# Mutating a minibinder against a YwqK family antitoxin

The target was a toxin-antitoxin system YwqK family antitoxin from Streptomyces, possibly a single domain of it.

Target sequence: MTLPRIDIDDPKVDFDDGERLFYQGELFTGEVVEYQGSALVSLETYRDGIVDGPVRQWYEDGTLRAEGTMRAGFPVGESRTHGP

Starting minibinder: MKHIKLIYPNDPDFLAMVYSESFKNIIKKLRNASPDEEKADEVYKEVVEEVKKLIAEFEKKLGKPYSKRRLLDFGRIILWAKHGLIEEIEENQ

The predicted pose of the binder on its target:
């Protein structure tokens, strides 16, 4: 079973003062992506509105820029970065 | 070891604020306070209002608001700095 995926710029996405992410009024669990133009530049995993799990970023040309893991809204472990 | 190497969104409007002297100074204050939890909390309360003012200043210069994602990104950076998780901000990452 795959997680649902939404675009961070979707008008139905909102945040509360605690920076929890809601989609259509409910705390979101799944993947949240950001595009610059047609290029996927960010993917973050959310659980109950808080970033938790794998995260990745790309340059506009599709090359992996960074990857890491989030737990309860904070980065954990070692992240990997990739220069241009 | 608390430091992690962060890669900011590749968004020129966002990076303009992150690399500004005002924002860099805010991050330095937080990092300098972070070894002492009580002092870090005090500095954080002060800088939250500074960051809100800085965001408004940049939005005026840009002629448009930052997206919801960028506002989240600013909040994350200062929170992480408060906890001693990031190094001094450097360009060209």
């Amino acid at each position: 079973m795959t997680l649902p995926r939404i675009d961070i710029d979707d008008p139905k996405v909102d945040f509360d003062d605690g920076e929890r992410l809601f989609y259509q009024g409910e705390l979101f669990t799944g993947e949240v992506v950001e595009y610059q133009g047609s290029a996927l530049v960010s993917l973050e995993t959310y659980r109950d509105g808080i970033v938790d799990g794998p995260v990745r970023q790309w340059y506009e040309d599709g090359t992996l820029r960074a990857e890491g893991t989030m737990r309860a809204g904070f980065p954990v472990g070692e992240s990997r970065t990739h220069g241009p | 070891m608390k430091h992690i190497k962060l890669i900011y969104p590749n968004d020129p409007d966002f990076l303009a604020m992150v690399y500004s002297e005002s924002f860099k100074n805010i991050i330095k204050k937080l990092r300098n306070a972070s070894p002492d939890e009580e002092k870090a909390d005090e500095v954080y309360k002060e800088v939250v209002e500074e960051v809100k003012k800085l965001i408004a200043e940049f939005e005026k210069k840009l002629g448009k608001p930052y997206s919801k994602r960028r506002l989240l990104d600013f909040g994350r950076i200062i929170l992480w700095a408060k906890h001693g998780l990031i190094e001094e901000i450097e360009e060209n990452q």

All structures and effects described here were predicted by computer and judged at the binding interface, not measured.

1. The first variant put tryptophan in place of the binder's Ile7 and tyrosine in place of both Ser67 and Lys68. Ile7 had rested on the target's Ala66 and made a backbone hydrogen bond to Gln57. Ser67 had grazed the target's Asp9, while Lys68 had lain against Phe15 and hydrogen bonded to the Val13 backbone. The predicted effect was strongly negative, so the starting design remained the template, the best design so far. No reliable complex emerged. The bulky rings may have crowded the interface, but none could be blamed individually.

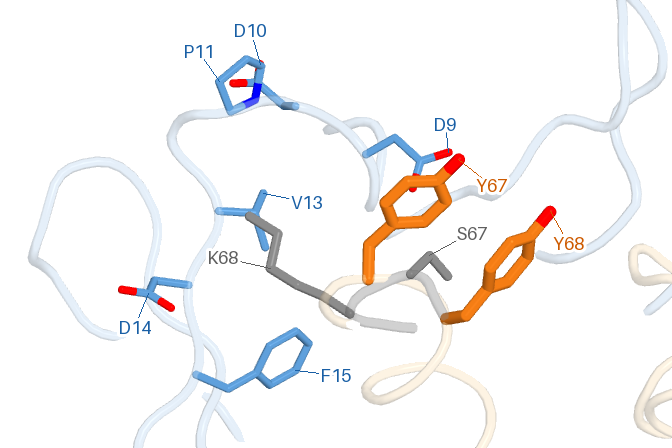
Tyrosines in place of Ser67 and Lys68, overlaid on the template near the target's Asp9, Val13 and Phe15, with old side chains gray, new ones orange and target residues blue. Each close-up shows one of several predicted models, with close polar atoms joined by dashes; some don't hold up in repeat predictions, and the text doesn't count them.

2. Next came phenylalanine in place of Tyr8, a residue in the binder's first helix whose backbone had hydrogen bonded to the target's Arg65. This variant was predicted to bind more tightly and became the template. The backbone bond survived removal of the hydroxyl, and the binder's Lys68 lost its packing against the target's Phe15. Those contacts did not explain the gain.

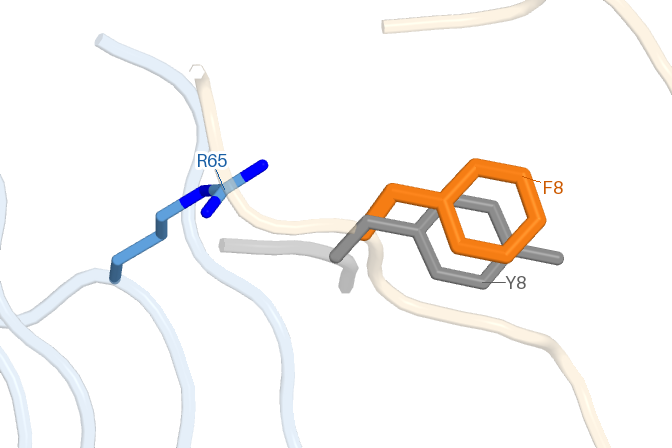
Phenylalanine in place of Tyr8, with the target's Arg65.

3. The binder's fifth helix received histidine in place of Arg70, tyrosine in place of Gly75 and threonine in place of Trp80. Arg70 had formed a salt bridge with the target's Glu34, and Gly75 had just reached Glu19. Trp80 had covered the target's Met70, Phe74 and Pro75 and hydrogen bonded to the Gly73 backbone. The variant ranked lower and was set aside. The binder shifted, and its Tyr75 settled against the target's Asp17 and Gly18 while its Arg69 formed a salt bridge with Glu34. His70 and Thr80 found no lasting partners, and Leu79 left the target's Phe74, losses that probably outweighed the new contacts.

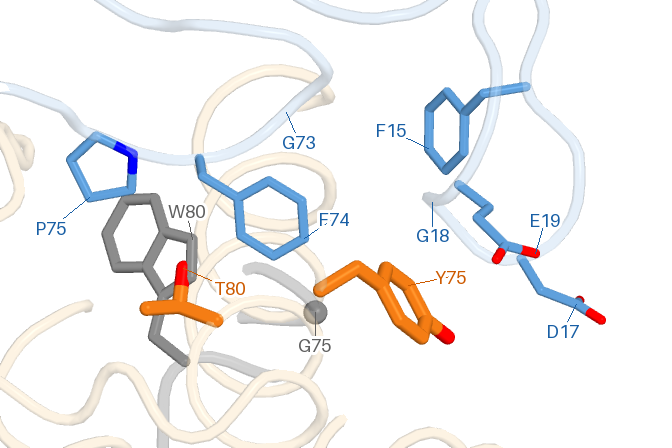
Threonine in place of Trp80 and tyrosine in place of Gly75, with the target's Asp17, Gly18, Phe74 and Pro75.

4. This variant had leucine in place of Lys5, valine in place of Lys68 and leucine in place of Arg69. Lys5 had only brushed the target's Thr81, and Lys68 had hydrogen bonded to the backbone at Asp10 and Val13. Arg69 had leaned on the target's Ile8, hydrogen bonded to Ser42 and paired with Glu44. Together the mutations were predicted to weaken binding, and they were dropped. Val68 met the target's Phe15 and Leu69 met Ile8 and Glu34, but neither side chain could form polar bonds. The binder's Asp73 also ended up near the target's Glu44, so an attraction had likely given way to a repulsion.

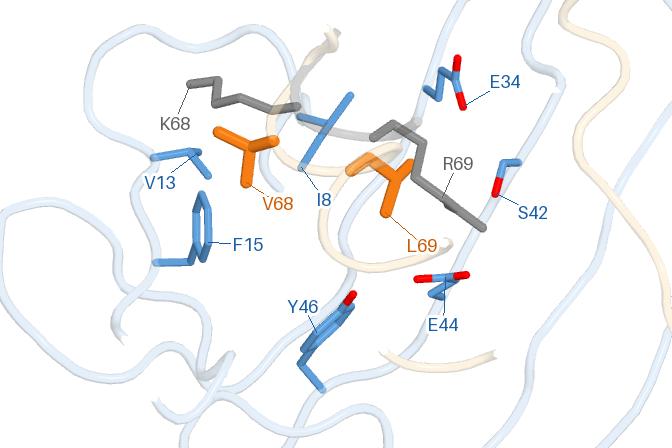
Leucine in place of Arg69 and valine in place of Lys68, with the target's Ile8, Phe15, Glu34 and Glu44.

5. Lysine went in place of Arg69, and glutamate in place of both Arg76 and Leu79. Both arginines had made salt bridges to the target's Glu44, with Arg69 also bonding to Ser42 and Arg76 to Tyr46. Leu79 had sat against the target's Phe74. The variant ranked far below the template, which was kept. Its position on the target was uncertain. Plausibly, Glu76 repelled the target's Glu44 and Glu79 suited an aromatic neighbor poorly.

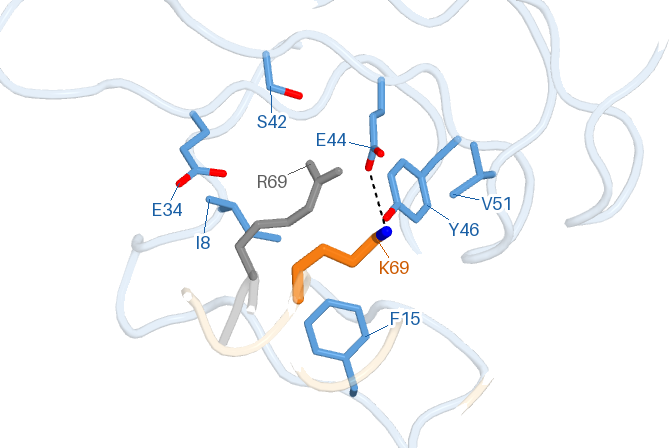
Lysine in place of Arg69, with the target's Ser42, Glu44 and Tyr46.

6. Here the binder had serine in place of Pro9, lysine in place of Trp80 and isoleucine in place of Leu85. Pro9 had lightly touched the target's Arg65. Trp80 had spanned the target's loop from Met70 to Pro75, where Leu85 had also met Phe74. The predicted effect was sharply negative, and the template stood. No dependable arrangement was found. A charged lysine on that greasy loop was a likely cause, though the other mutations could have contributed.

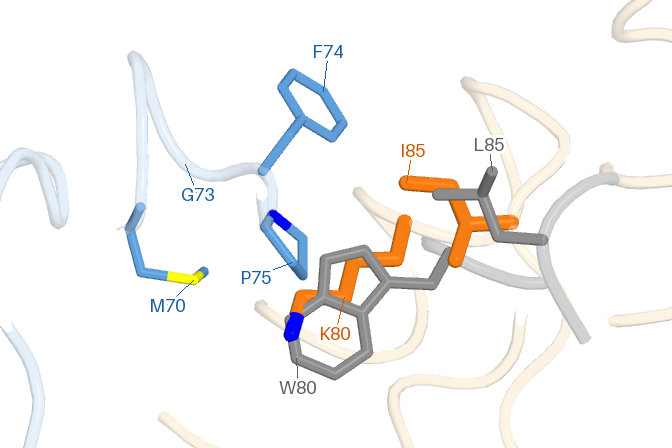
Lysine in place of Trp80 and isoleucine in place of Leu85, with the target's Met70, Phe74 and Pro75.

7. Leucine in place of Trp80 was tried alone, at the spot facing the target's Met70, Gly73, Phe74 and Pro75. The variant was predicted to bind much more weakly and was discarded. It could not be placed reliably on the target. Leucine is hydrophobic, but it lacks tryptophan's broad ring and the NH that can bond to the target's Gly73 backbone, so greasiness alone was apparently not enough.

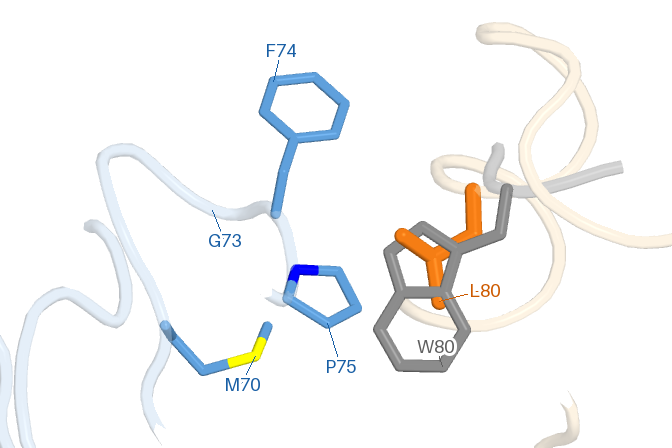
Leucine in place of Trp80, with the target's Met70, Gly73, Phe74 and Pro75.

8. Aspartate went in place of Asn10, a binder loop residue in marginal contact with the target's Arg65. The variant ranked about level with the template and was not adopted. Asp10 remained on the fringe of Arg65, and the opposite charges formed no salt bridge, which may be why little changed.

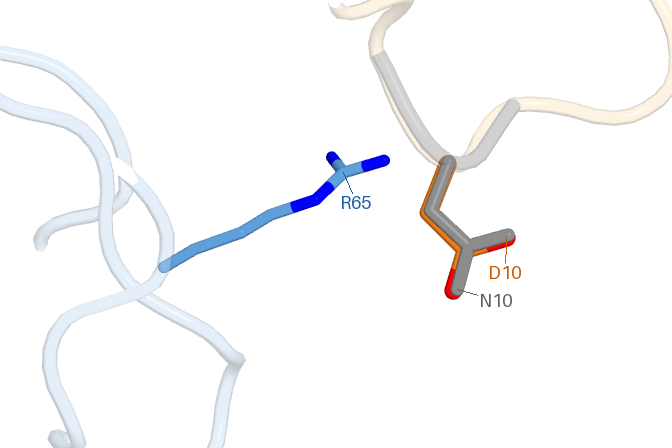
Aspartate in place of Asn10, with the target's Arg65.

9. This variant combined alanine in place of Ile7, glutamate in place of Arg70 and tyrosine in place of Trp80. Ile7 had nestled against the target's Ala66 and Thr81, Arg70 had paired with Glu34, and Trp80 had covered the loop around Phe74. The predicted effect was negative, leaving the template unchanged. The binder moved, and its Lys52 gained a salt bridge to the target's Asp17. Tyr80 still reached the target's Phe74 and Pro75 but missed Met70 and Gly73. Ala7 made just a backbone bond to the target's Gln57, and Glu70 had no stable partner. Any of these losses could have mattered.

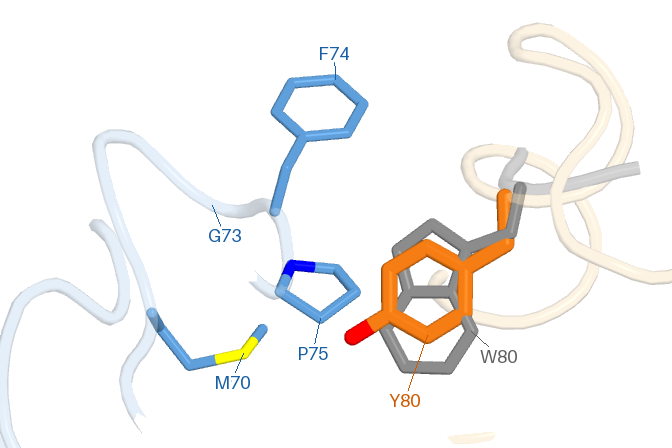
Tyrosine in place of Trp80, with the target's Met70, Gly73, Phe74 and Pro75.

10. The next mutation was tryptophan in place of Leu79, which had lain against the target's Phe74. Predicted binding was essentially unchanged, and leucine stayed. Trp79 rested on the same ring, suggesting that this position had room for a larger hydrophobic side chain but little use for it.

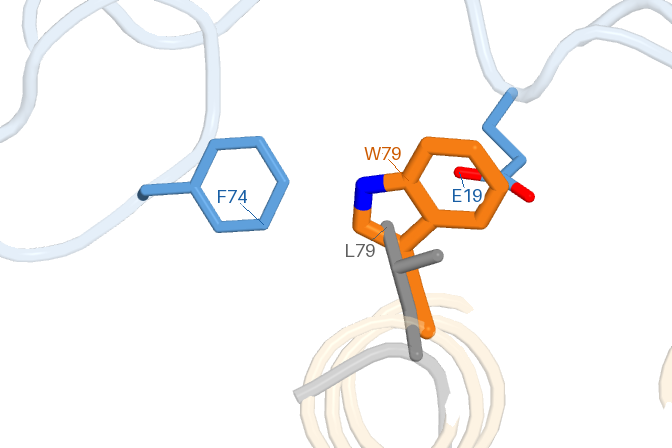
Tryptophan in place of Leu79, with the target's Glu19 and Phe74.

11. Isoleucine was put in place of Trp80, the binder's main contact with the target's loop from Met70 to Pro75. This was predicted to weaken binding greatly, so tryptophan was retained. As with leucine, no trustworthy complex resulted. Isoleucine probably failed for the same reason, offering less surface and no side-chain hydrogen bond.

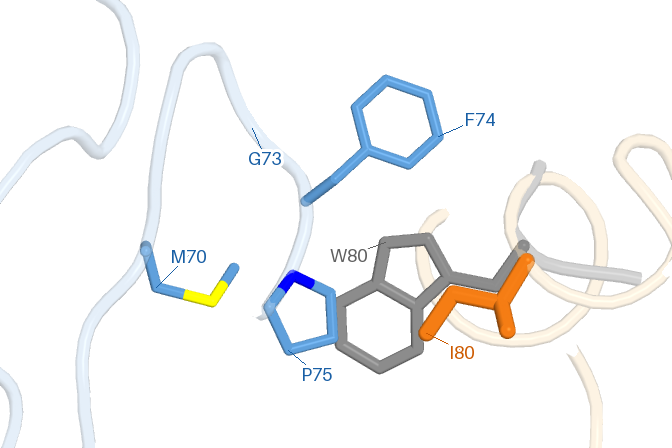
Isoleucine in place of Trp80, overlaid on the template near the target's Met70, Gly73, Phe74 and Pro75.

12. Proline went in place of Arg70, the fifth-helix residue that had paired with the target's Glu34. The variant ranked far lower and was rejected. The prediction gave it no well-defined position. Variants with histidine or glutamate here had lost the same salt bridge at less cost, so proline, which lacks a backbone NH, may also have distorted the helix.

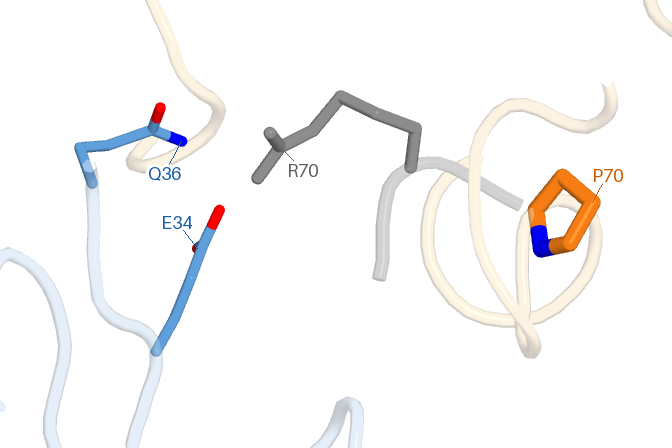
Proline in place of Arg70, overlaid on the template near the target's Glu34 and Gln36.

13. Serine in place of Pro9 was paired with aspartate in place of Asn10. Both loop residues had only skimmed the target's Arg65. The pair was predicted to strengthen binding, and this variant became the template. Their own contacts stayed faint, but those of the preceding helix rearranged. The binder's Lys5 and Ile7 gained backbone hydrogen bonds to the target's Arg65 and Gln57, respectively, and Leu6 met Thr81, while Ile4 and Ile7 gave up packing. Since Asp10 alone had changed little, removing the rigid proline may have let this segment settle differently, perhaps with the aspartate's help.

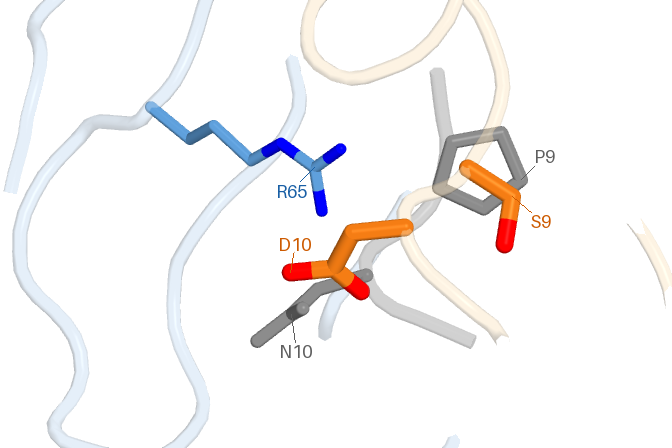
Serine in place of Pro9 and aspartate in place of Asn10, with the target's Arg65.

14. Glutamate went in place of Ala16, in the binder's second helix, which had made no lasting contact with the target at this position. The predicted effect was neutral, and the mutation was not carried forward. Glu16 found no partner either, presumably because it lay outside the interface.

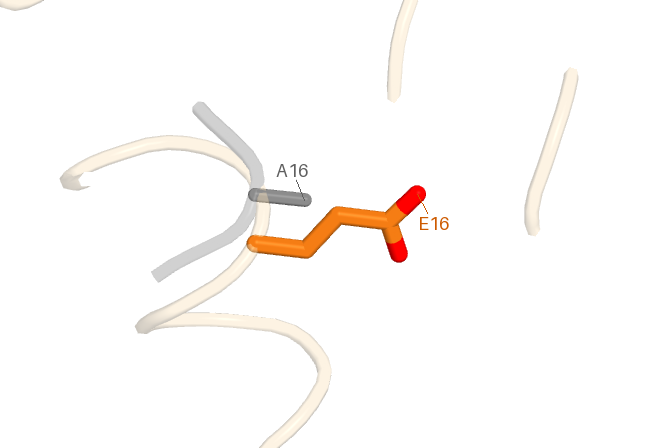
Glutamate in place of Ala16, with no target residue near enough to draw.

15. This variant carried tyrosine in place of Lys68, phenylalanine in place of Leu71 and methionine in place of Leu72. All had touched the target's Phe15, Leu71 only slightly, and Lys68 had also bonded to the backbone at Asp10 and Val13. It was predicted to bind far more weakly, and the template was kept. No credible complex formed, as in the earlier variant containing Tyr68. Crowding around the target's Phe15 and loss of the lysine's hydrogen bonds were both possible causes.

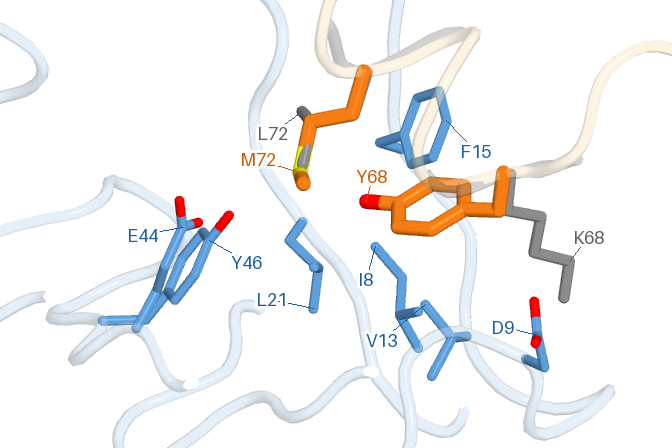
Tyrosine in place of Lys68 and methionine in place of Leu72, overlaid on the template near the target's Ile8, Val13 and Phe15.

16. Isoleucine in place of Lys5 came with glutamate in place of Arg76. The Lys5 backbone had bonded to the target's Arg65, and Arg76 had engaged Glu44 and Tyr46. The variant ranked much lower and was abandoned. Its placement was unreliable, like that of the other Glu76 variant. Charge reversal beside the target's Glu44 was the likelier cause, although it was never tested alone.

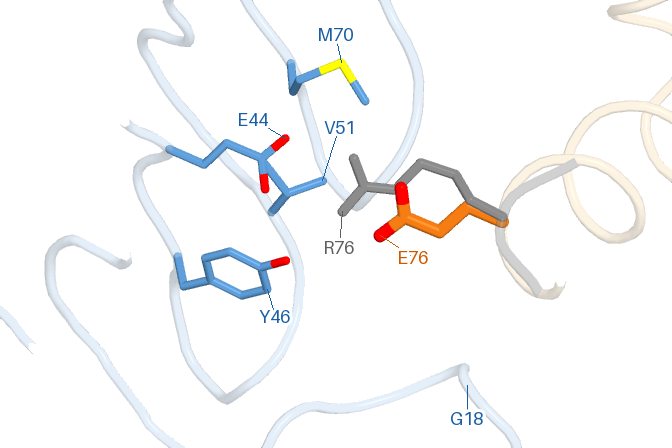
Glutamate in place of Arg76, with the target's Glu44, Tyr46 and Val51.

17. The binder received lysine in place of Ser22, proline in place of Glu37 and valine in place of Leu85. Ser22 and Glu37 had made no persistent target contacts, while Leu85 had rested on the target's Phe74. The predicted effect was positive, and the variant became the template. Lys22 and Pro37 stayed clear of the target, and Val85 sat against its Pro75. Valine may have fitted that loop better, but the distant mutations could have acted through the binder's fold.

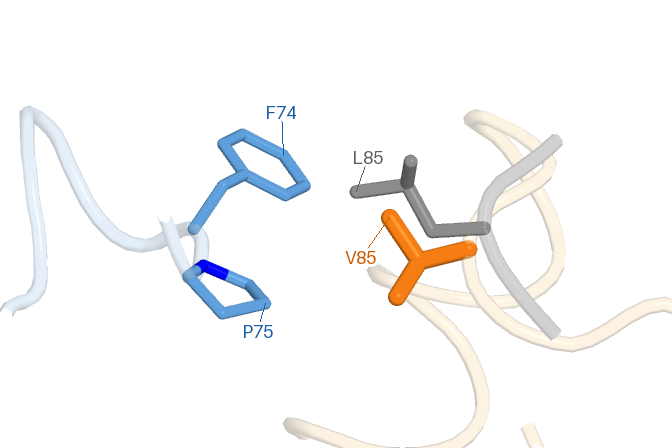
Valine in place of Leu85, with the target's Phe74 and Pro75.

That variant was the best overall. It carried Phe8, Ser9, Asp10, Lys22, Pro37 and Val85, had a confidently predicted interface and ranked far above the starting design.

Final sequence: MKHIKLIFSDDPDFLAMVYSEKFKNIIKKLRNASPDPEKADEVYKEVVEEVKKLIAEFEKKLGKPYSKRRLLDFGRIILWAKHGVIEEIEENQ

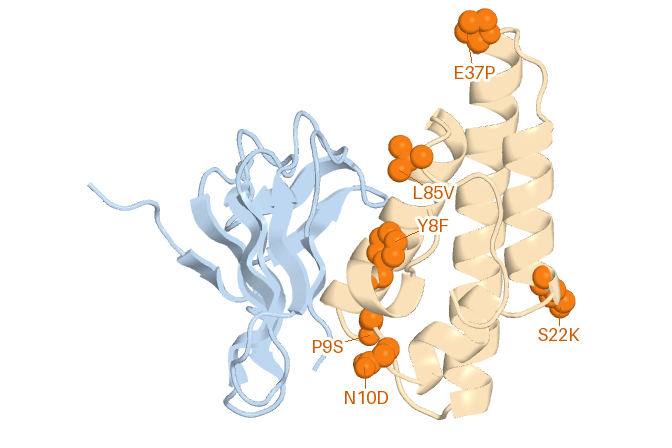
The final complex, with the target pale blue, the binder pale orange and side chains that differ from the start as orange spheres.

The predictions favored a binder whose fifth helix met both the hydrophobic and the acidic parts of this target. The target's Met70, Phe74 and Pro75 called for tryptophan at binder position 80, which also bonded to the Gly73 backbone, flanked by Leu79, His83 and Val85. The target's Glu34 and Glu44 suited arginines at binder positions 69, 70 and 76. The binder's Lys68 bonded to the target's backbone at Asp10 and Val13 and joined Leu71 and Leu72 around its Phe15, while Lys52 paired with its Asp17. Binder positions 5 to 7 held the target's Arg65 and Gln57 mainly through backbone bonds, so local shape probably mattered most there.

The predictions most clearly disfavored leucine or isoleucine at binder position 80 and proline at 70. Combined mutations also argued against glutamate at 76, tyrosine at 68 and hydrophobic replacements for Lys68 and Arg69. The predicted gains came from changes at the margins or away from the interface that left these central side chains in place.